Designing a minibinder against a Mesorhizobium DUF4258 protein

The target is a DUF4258 domain-containing protein from Mesorhizobium, and the sequence used may be a single domain of it. The binding site combines helix, strand and loop surfaces, with nonpolar side chains lying among charged ones. The binder is a helical miniprotein of 94 residues.

Target sequence: MVRGCDWPKGQATEEIRAIARSDSLTISYKRHAIERIAERNIIMGDVLYVLKTGFVHMEPMETTRAAYKKYAMEGLCPNGGNRTLRVIVVPEKAAVFLKIVSVMWVDEVSTRAGTLNGEDDE

Starting binder sequence: NLSEEEKDVILLKKEFVYFIKVGKGESPKEIIKDFINIIINFPLSFIMKIKFLILFIRYLKKNGYSVSEEEIKEAFKTLEKKFKKYEEFLKEDQ

Structure prediction before any mutation:
């Protein structure tokens, strides 16, 4: 089992924030994540803001690579008003790396009642 | 070809406005670092990424930020380093 990817929610919050604030950060977006950012009128600066300041409230999700977990990093952001932005991220601590799988407004997802798990695998 | 680049330019201009609005009280070094982390992920040539970084720095100066020659030099070095590392991660992923 891979270390650093089995964080409990509270630890995941601090670990992801630390990676996001690092001068050595490498961040990569899945292709569809960029398309969804444009479609959902999301600002990429707000994505970085949430990675630095947000919280992981949900349990980690599985990826296609057993060594890696997905985390939902959530928070308010400067251009989001009262809306909560959710960033689905796969961290790799040793490489100081974050892969952004998906980005969404929580209020748009909650109207679909339970569609978060596995259906938005981008 | 041209329409894809035009779309990317429109998206990047939104980021320009964002950093001026949000960056009050942050150092230009931190703002530029965040911009570099964004531009790396756009499907633009390295030459185009350089051009956008130049435009972004000019935009910061126009809006009252003091950006030293040393900070400008370091920004382009950072862009090059991150671009090379980003390409290595893409190769490893493929």
């Amino acid at each position: 089992m891979v270390r650093g990817c089995d964080w409990p929610k509270g630890q995941a919050t601090e670990e992801i924030r630390a990676i996001a604030r690092s001068d050595s950060l490498t961040i990569s977006y899945k292709r569809h994540a960029i398309e969804r950012i444009a479609e959902r009128n999301i600002i990429m600066g707000d994505v970085l803001y949430v990675l630095k300041t947000g919280f992981v409230h949900m349990e980690p999700m599985e990826t296609t690579r057993a060594a890696y977990k997905k985390y939902a990093m959530e928070g308010l952001c400067p251009n989001g008003g009262n809306r909560t932005l959710r960033v689905i991220v796969v961290p790799e601590k040793a490489a100081v790396f974050l892969k952004i799988v998906s980005v969404m407004w929580v209020d748009e997802v909650s109207t679909r009642a339970g569609t978060l798990n596995g259906e938005d695998d981008e | 070809n041209l329409s894809e680049e035009e779309k990317d330019v429109i998206l990047l201009k939104k980021e320009f406005v964002y950093f001026i609005k949000v960056g009050k009280g942050e150092s230009p070094k931190e703002i530029i670092k965040d911009f570099i982390n964004i531009i790396i992920n756009f499907p633009l040539s390295f030459i185009m990424k350089i051009k956008f970084l130049i435009l972004f720095i000019r935009y910061l100066k126009k809006n009252g930020y003091s950006v030293s020659e040393e900070e400008i030099k370091e920004a382009f070095k950072t862009l090059e380093k991150k671009f090379k590392k980003y390409e290595e991660f893409l190769k490893e992923d493929q």

All structures and binding outcomes here are computational estimates, and none has been measured. Each variant is built on the best design so far, the incumbent, and compared with it. Substitutions always refer to the binder.

The first variant changes E to W at position 15 and V to F at position 22, both in helix 1. The pair is a large predicted loss for binding. In the starting design, E15 rests against target I43 and M44 and hydrogen bonds to the backbone of M44 and G45, while V22 touches target P78. The variant has no reliably modelled binding position. Lost hydrogen bonds or added bulk could be responsible, and neither substitution is kept.

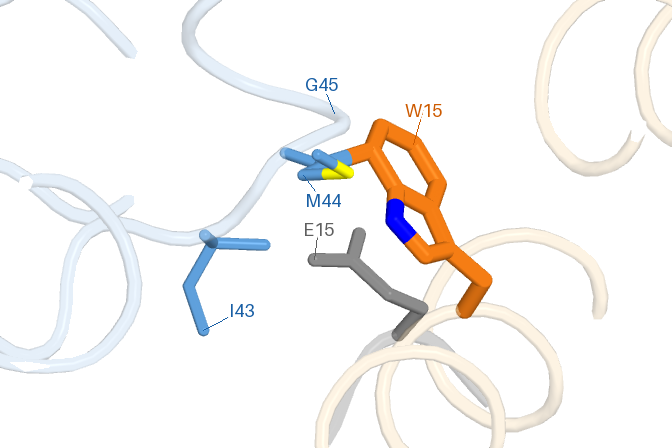
E to W at position 15 beside target I43, M44 and G45, with the old side chain gray, the new one orange and target residues blue. These views use one predicted model apiece and draw its polar contacts as dashes; only those that persist from model to model count as bonds in the text.

Changing E to K at position 4, D to I at position 8 and L to R at position 11, all in helix 1, yields a binder predicted to grip the target more firmly. Positions 4 and 8 make no lasting target contact before or after, and R11 lies against target A38 as leucine did. Binder Y18 and I38 even give up some contacts, so the contacts do not explain the gain. All three substitutions enter the incumbent.

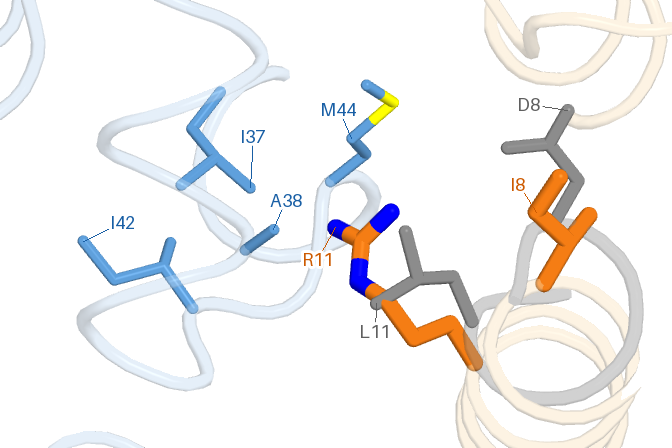
L to R at position 11 and D to I at position 8, with target I37, A38, I42 and M44.

E to D at position 15 appears, in the prediction, to impair binding severely. Aspartate still touches target M44 and bonds to the G45 backbone, but it loses the I43 contact and the bond to M44. The charge is unchanged and the side chain is one methylene shorter, which suggests that reach matters here. E15 stays.

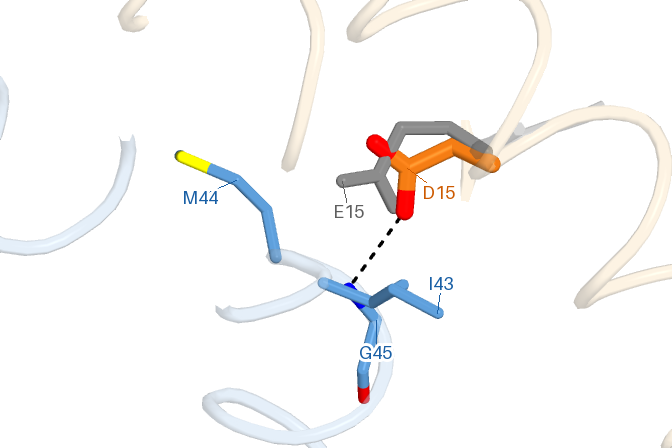
E to D at position 15, with target I43, M44 and G45.

Introduced together, D to Y at position 34 in helix 2, and Y to S at position 86 and F to L at position 89 in helix 4, give a predicted affinity that is badly compromised. Y34 keeps the contact with target L48 and bonds to the G45 backbone, but forfeits aspartate's salt bridge to target K52. S86 leaves target S28 and only grazes T26, while L89 still meets target F97. The loss cannot be assigned to one substitution, and all are discarded.

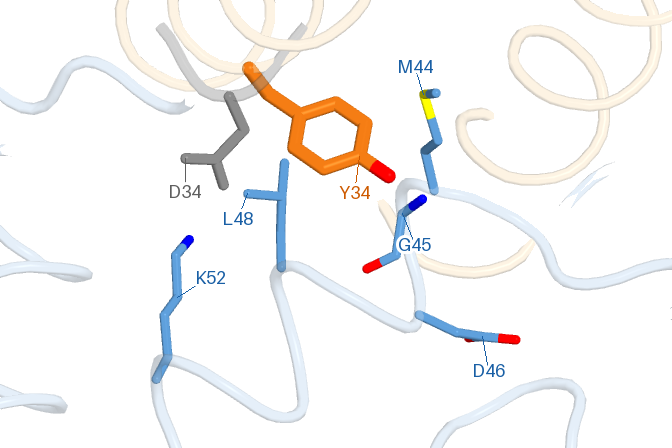
D to Y at position 34, with target M44, G45, D46, L48 and K52.

Following K to R at position 14, in helix 1, the modelled complex is about equally stable. Lysine only brushes target N41, whereas arginine bonds to its backbone and lies against both it and target I43. The added contacts bring no clear benefit, and the incumbent stands.

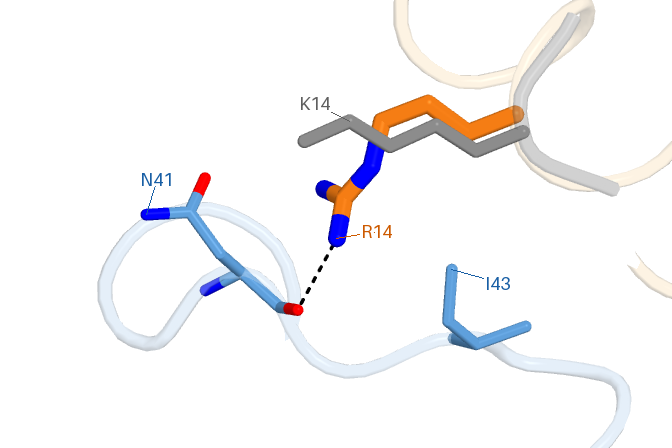
K to R at position 14, with target N41 and I43.

Carrying D to L at position 34, the complex is predicted to be far less stable than the incumbent. Aspartate touches target L48 and pairs with K52, but with leucine no dependable bound arrangement emerges. A nonpolar residue might seem a natural neighbor for L48, yet this isolated substitution suggests that the charge pair is worth more. D34 is retained.

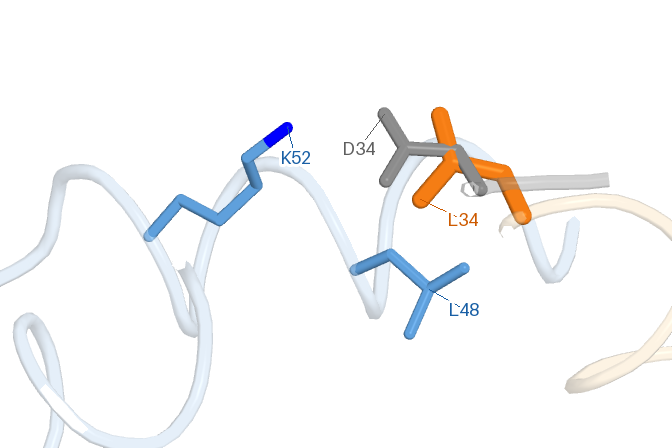
D to L at position 34, with target L48 and K52.

N to V at position 37, in helix 2, is a predicted gain for binding. Asparagine touches target L25, and valine touches both L25 and I27. Nearby, binder I38 regains target L48, although binder K21 loses its bond to target N79. Replacing a polar amide with a small hydrophobic group probably suits this nonpolar patch, and V37 is carried forward.

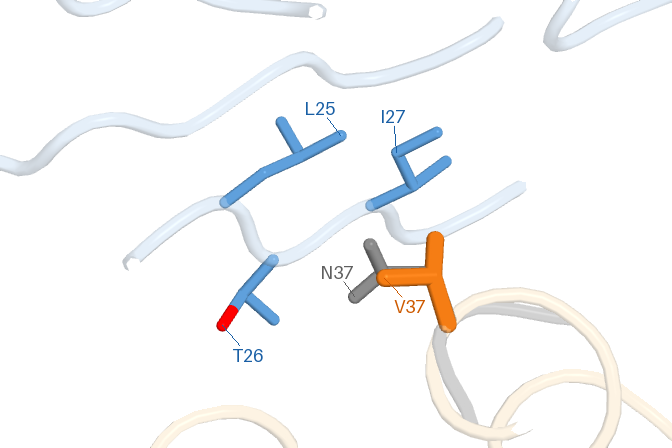
N to V at position 37, with target L25, T26 and I27.

Changing R to W at position 11, E to N at position 15 and F to L at position 19 yields a binder expected to grip the target much less firmly. W11 spreads from target A38 onto I34, I37, I43 and M44. N15 keeps the G45 backbone bond but loses M44, and L19, also in helix 1, gives up a faint contact with G45. The tryptophan's broad contact evidently does not rescue the combination, which is set aside.

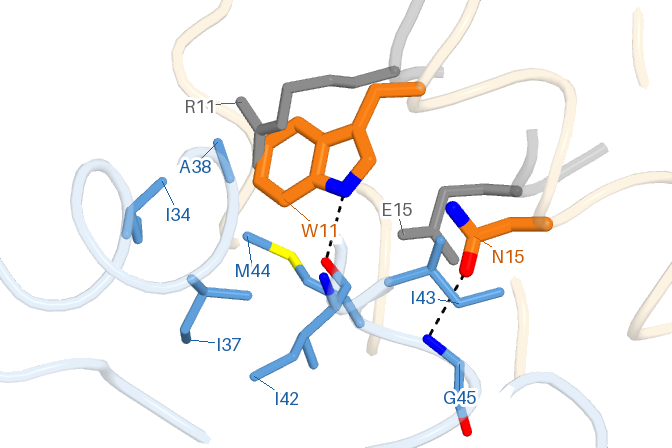
R to W at position 11 and E to N at position 15, with target I34, I37, A38, I42, I43, M44 and G45.

K to R at position 14, now on the incumbent containing V37, appears to have little effect on computed binding. Lysine here rests on target I43, and arginine adds target N41. The two long, basic side chains seem interchangeable, and lysine stays.

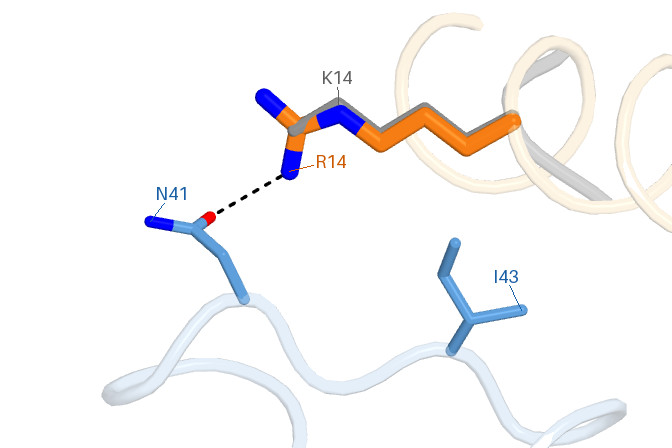
K to R at position 14, with target N41 and I43.

Introduced into the binder, E to D at position 15, K to D at position 82 and K to E at position 85 give a sharply reduced predicted affinity. In the incumbent, these helix 4 lysines bond to the target backbone, K82 at D23 and L25, and K85 at S24, A95 and V96. The variant cannot be placed on the target with confidence. Carboxylates cannot donate hydrogen bonds as lysines do, but D15 is already damaging alone, so the cost of the charge reversals is unknown. None is kept.

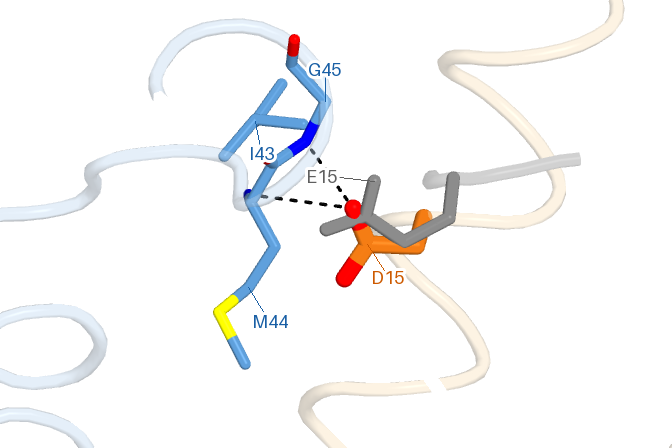
E to D at position 15, with target I43, M44 and G45.

Following D to W at position 34, K to Q at position 85 and Y to L at position 86, the modelled complex is much less stable. W34 lies against target R21, L48 and K52 but cannot form the salt bridge. Q85 trades lysine's backbone bonds for a bond to target T26, and L86 still touches target S28. The result fits a need for aspartate at position 34, though the other substitutions may contribute. The incumbent is unchanged.

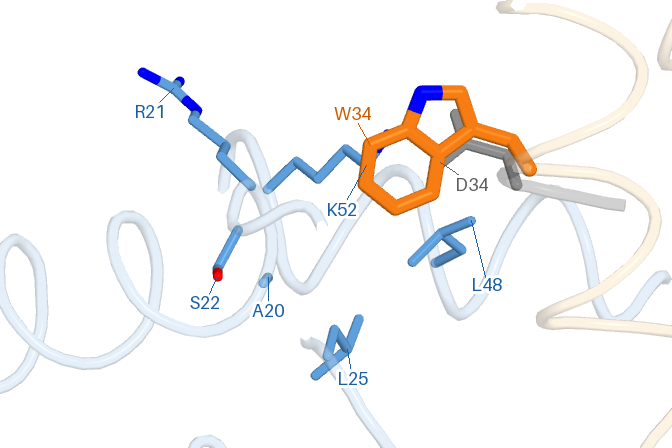
D to W at position 34, with target A20, R21, S22, L25, L48 and K52.

Carrying I to V at position 20, in helix 1, and Y to H at position 86, the complex appears more stable than the incumbent in the model. Position 20 has no persistent target contact with either residue. Tyrosine simply rests on target S28, whereas histidine hydrogen bonds to it and also touches T26. Binder Y18 meanwhile recovers its bond to target D46. A smaller polar ring plausibly suits the hydroxyl-bearing strand residues, but its effect is not isolated. Both substitutions are adopted.

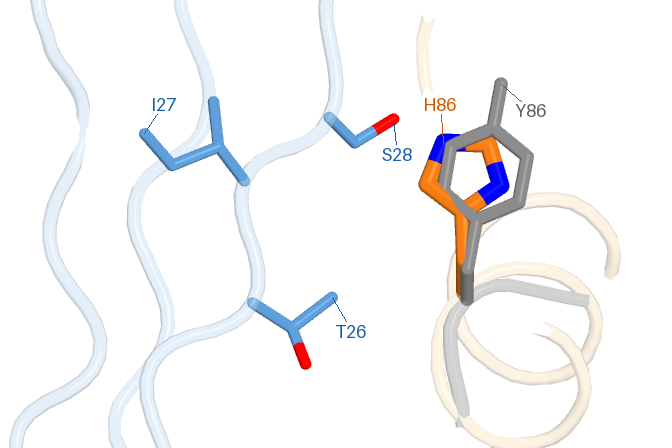
Y to H at position 86, with target T26, I27 and S28.

L to E at position 55, in helix 3, is predicted to be roughly binding-neutral. Neither side chain engages the target, which probably explains why so large a chemical change matters so little. Leucine remains.

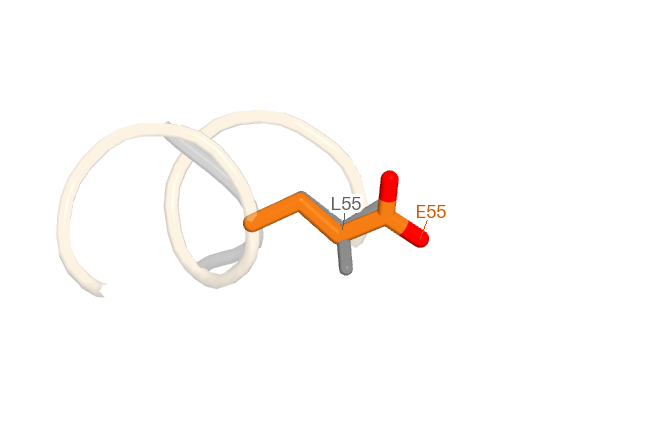
L to E at position 55, with no target residue near enough to be drawn.

Changing E to Y at position 15, K to L at position 33 and N to Y at position 41 yields a binder predicted to hold the target far less firmly. In the incumbent's helix 2, K33 forms a salt bridge with target D23, and N41 bonds to the backbone of target I27 and Y29. No trustworthy complex is obtained for the variant. Polar interactions are disturbed at all three positions, so their shares of the loss are unknown, and the variant is dropped.

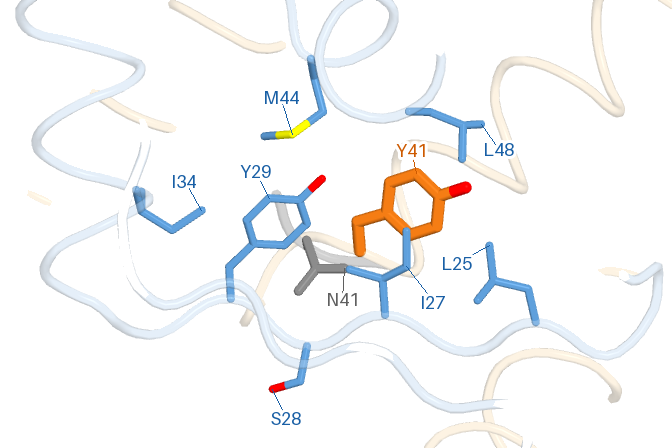
N to Y at position 41, with target L25, I27, S28, Y29, I34, M44 and L48.

K to R at position 33, together with L to E at position 55, appears to leave predicted binding about unchanged. Arginine preserves the salt bridge to target D23, though it also comes near the positive target K52. E55 again lies clear of the target. Either basic residue seems adequate at position 33, and the incumbent is retained.

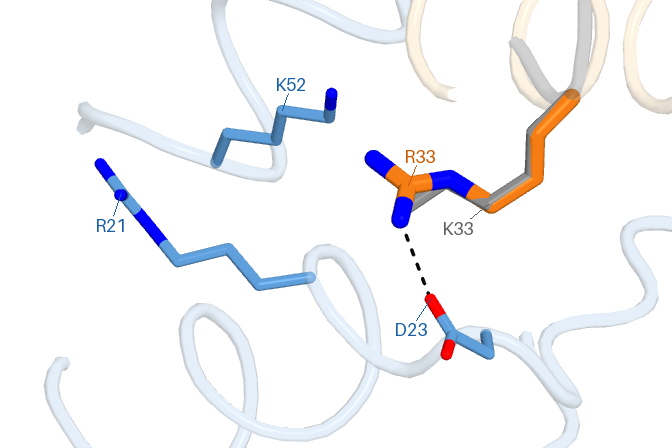
K to R at position 33, with target R21, D23 and K52.

Introduced together, E to I at position 15 and K to M at position 82 give a computed affinity that is severely compromised. I15 makes no sustained target contact, and binder K14, Y18 and F19 lose contacts around it. M82 merely skims target D23 and L25. Both new side chains lack the polar tips that bonded to the target backbone, a likely reason for the loss. Neither is kept.

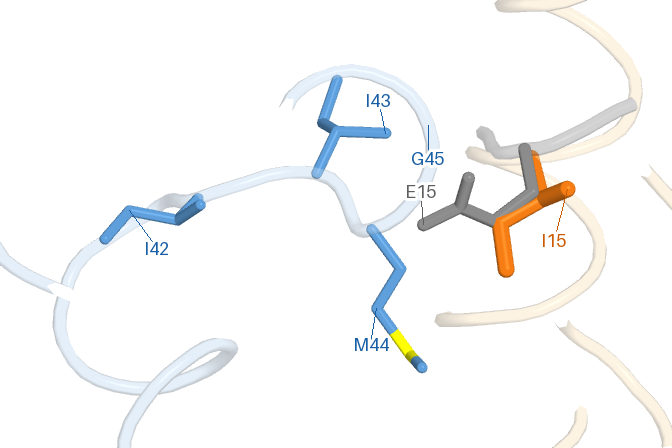
E to I at position 15, with target I42, I43, M44 and G45.

Following D to I at position 34, N to L at position 41 and K to Q at position 85, the complex is predicted to be far less stable. No credible bound structure is found. I34 cannot pair with target K52, and the side chain of L41 cannot bond to the backbone of target I27 and Y29. Since removing D34 is costly by itself, this says little about the other positions. The incumbent stands.

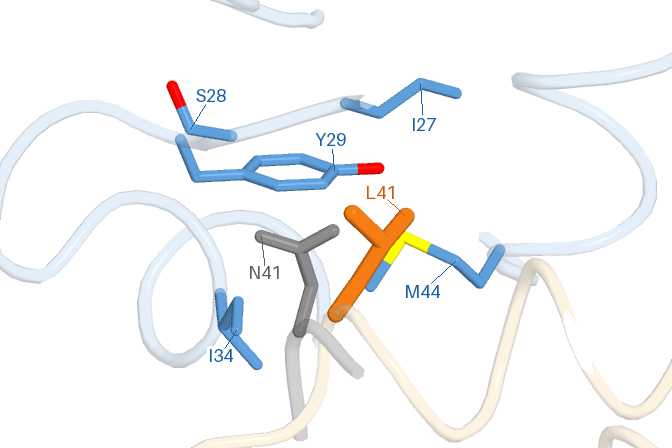
N to L at position 41, with target I27, S28, Y29, I34 and M44.

Carrying K to R at position 14, this time alongside H86, the modelled complex appears about as stable as the incumbent. Arginine leaves target I43 and only brushes target N41. Its contacts differ between backgrounds while the outcome does not, suggesting that they count for little. K14 stays.

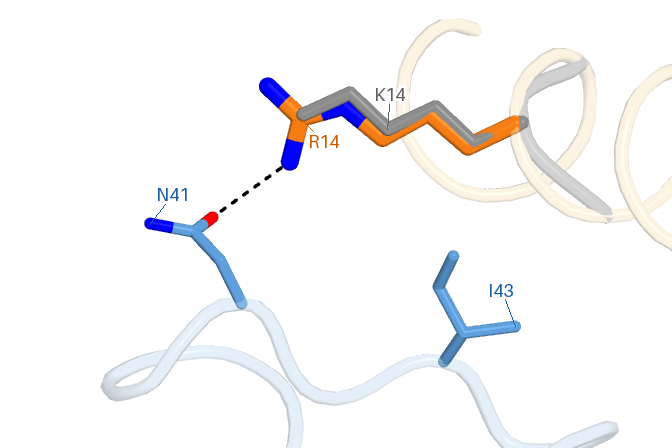
K to R at position 14, with target N41 and I43.

E to I at position 15 with Y to H at position 18, in helix 1, is a large predicted loss for binding. I15 retains only a faint contact with target M44. H18 preserves much of tyrosine's contact with target I43, G45, D46 and P78, and bonds to N79, but loses the bond to the D46 backbone. The missing glutamate is the likelier cause, although histidine is not tested alone. Both substitutions are discarded.

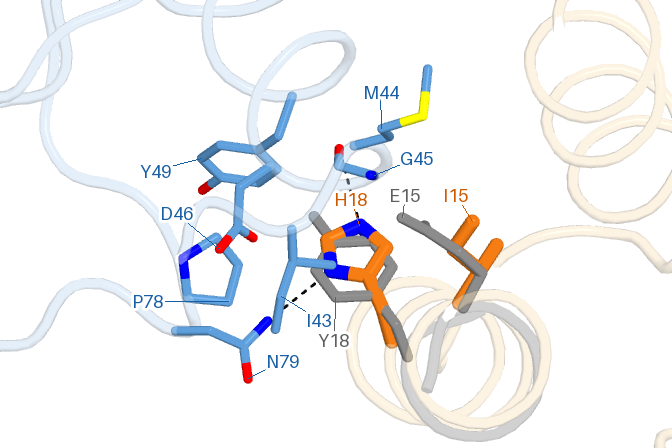
Y to H at position 18 and E to I at position 15, with target I43, M44, G45, D46, Y49, P78 and N79.

The best design is therefore the incumbent with K4, I8, R11, V20, V37 and H86. Its interface is modelled with confidence, and it is predicted to bind far better than the starting design.

Final binder sequence: NLSKEEKIVIRLKKEFVYFVKVGKGESPKEIIKDFIVIIINFPLSFIMKIKFLILFIRYLKKNGYSVSEEEIKEAFKTLEKKFKKHEEFLKEDQ

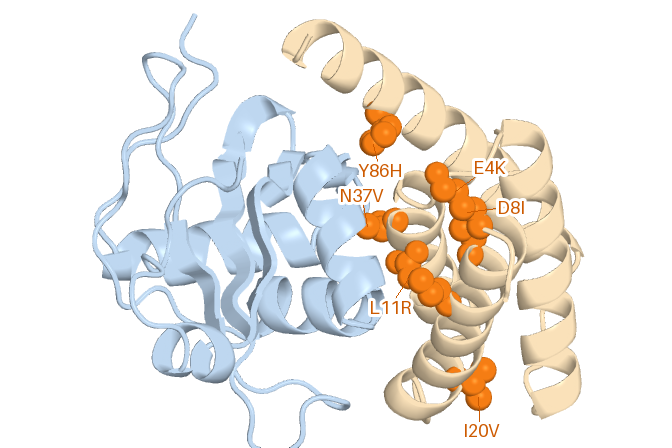
The whole final complex, with the target pale blue, the binder pale orange and the side chains that differ from the start as orange spheres.

The predictions favor a binder that keeps two acidic residues in place. Glutamate at position 15 reaches the backbone of target M44 and G45 at the start of a helix, and even aspartate is a poor replacement. Aspartate at position 34 pairs with target K52, and every variant with a nonpolar or aromatic residue there fares much worse. Hydrophobic character is favored at position 37, where valine meets target L25 and I27, beside binder I38 and F42 on target M44.

With less direct evidence, the predictions favor histidine at position 86 against target T26 and S28, and a basic residue at position 33 facing target D23. They also support keeping binder Y18 across target G45, D46 and P78, and the backbone-bonding side chains of binder N41, K82 and K85, although these are changed only in combinations. Position 14 accepts lysine or arginine, and position 55 accepts leucine or glutamate. The main thing to avoid is trading a well-placed hydrogen bond or salt bridge for a shorter, bulkier or more hydrophobic side chain, even one that touches more of the target.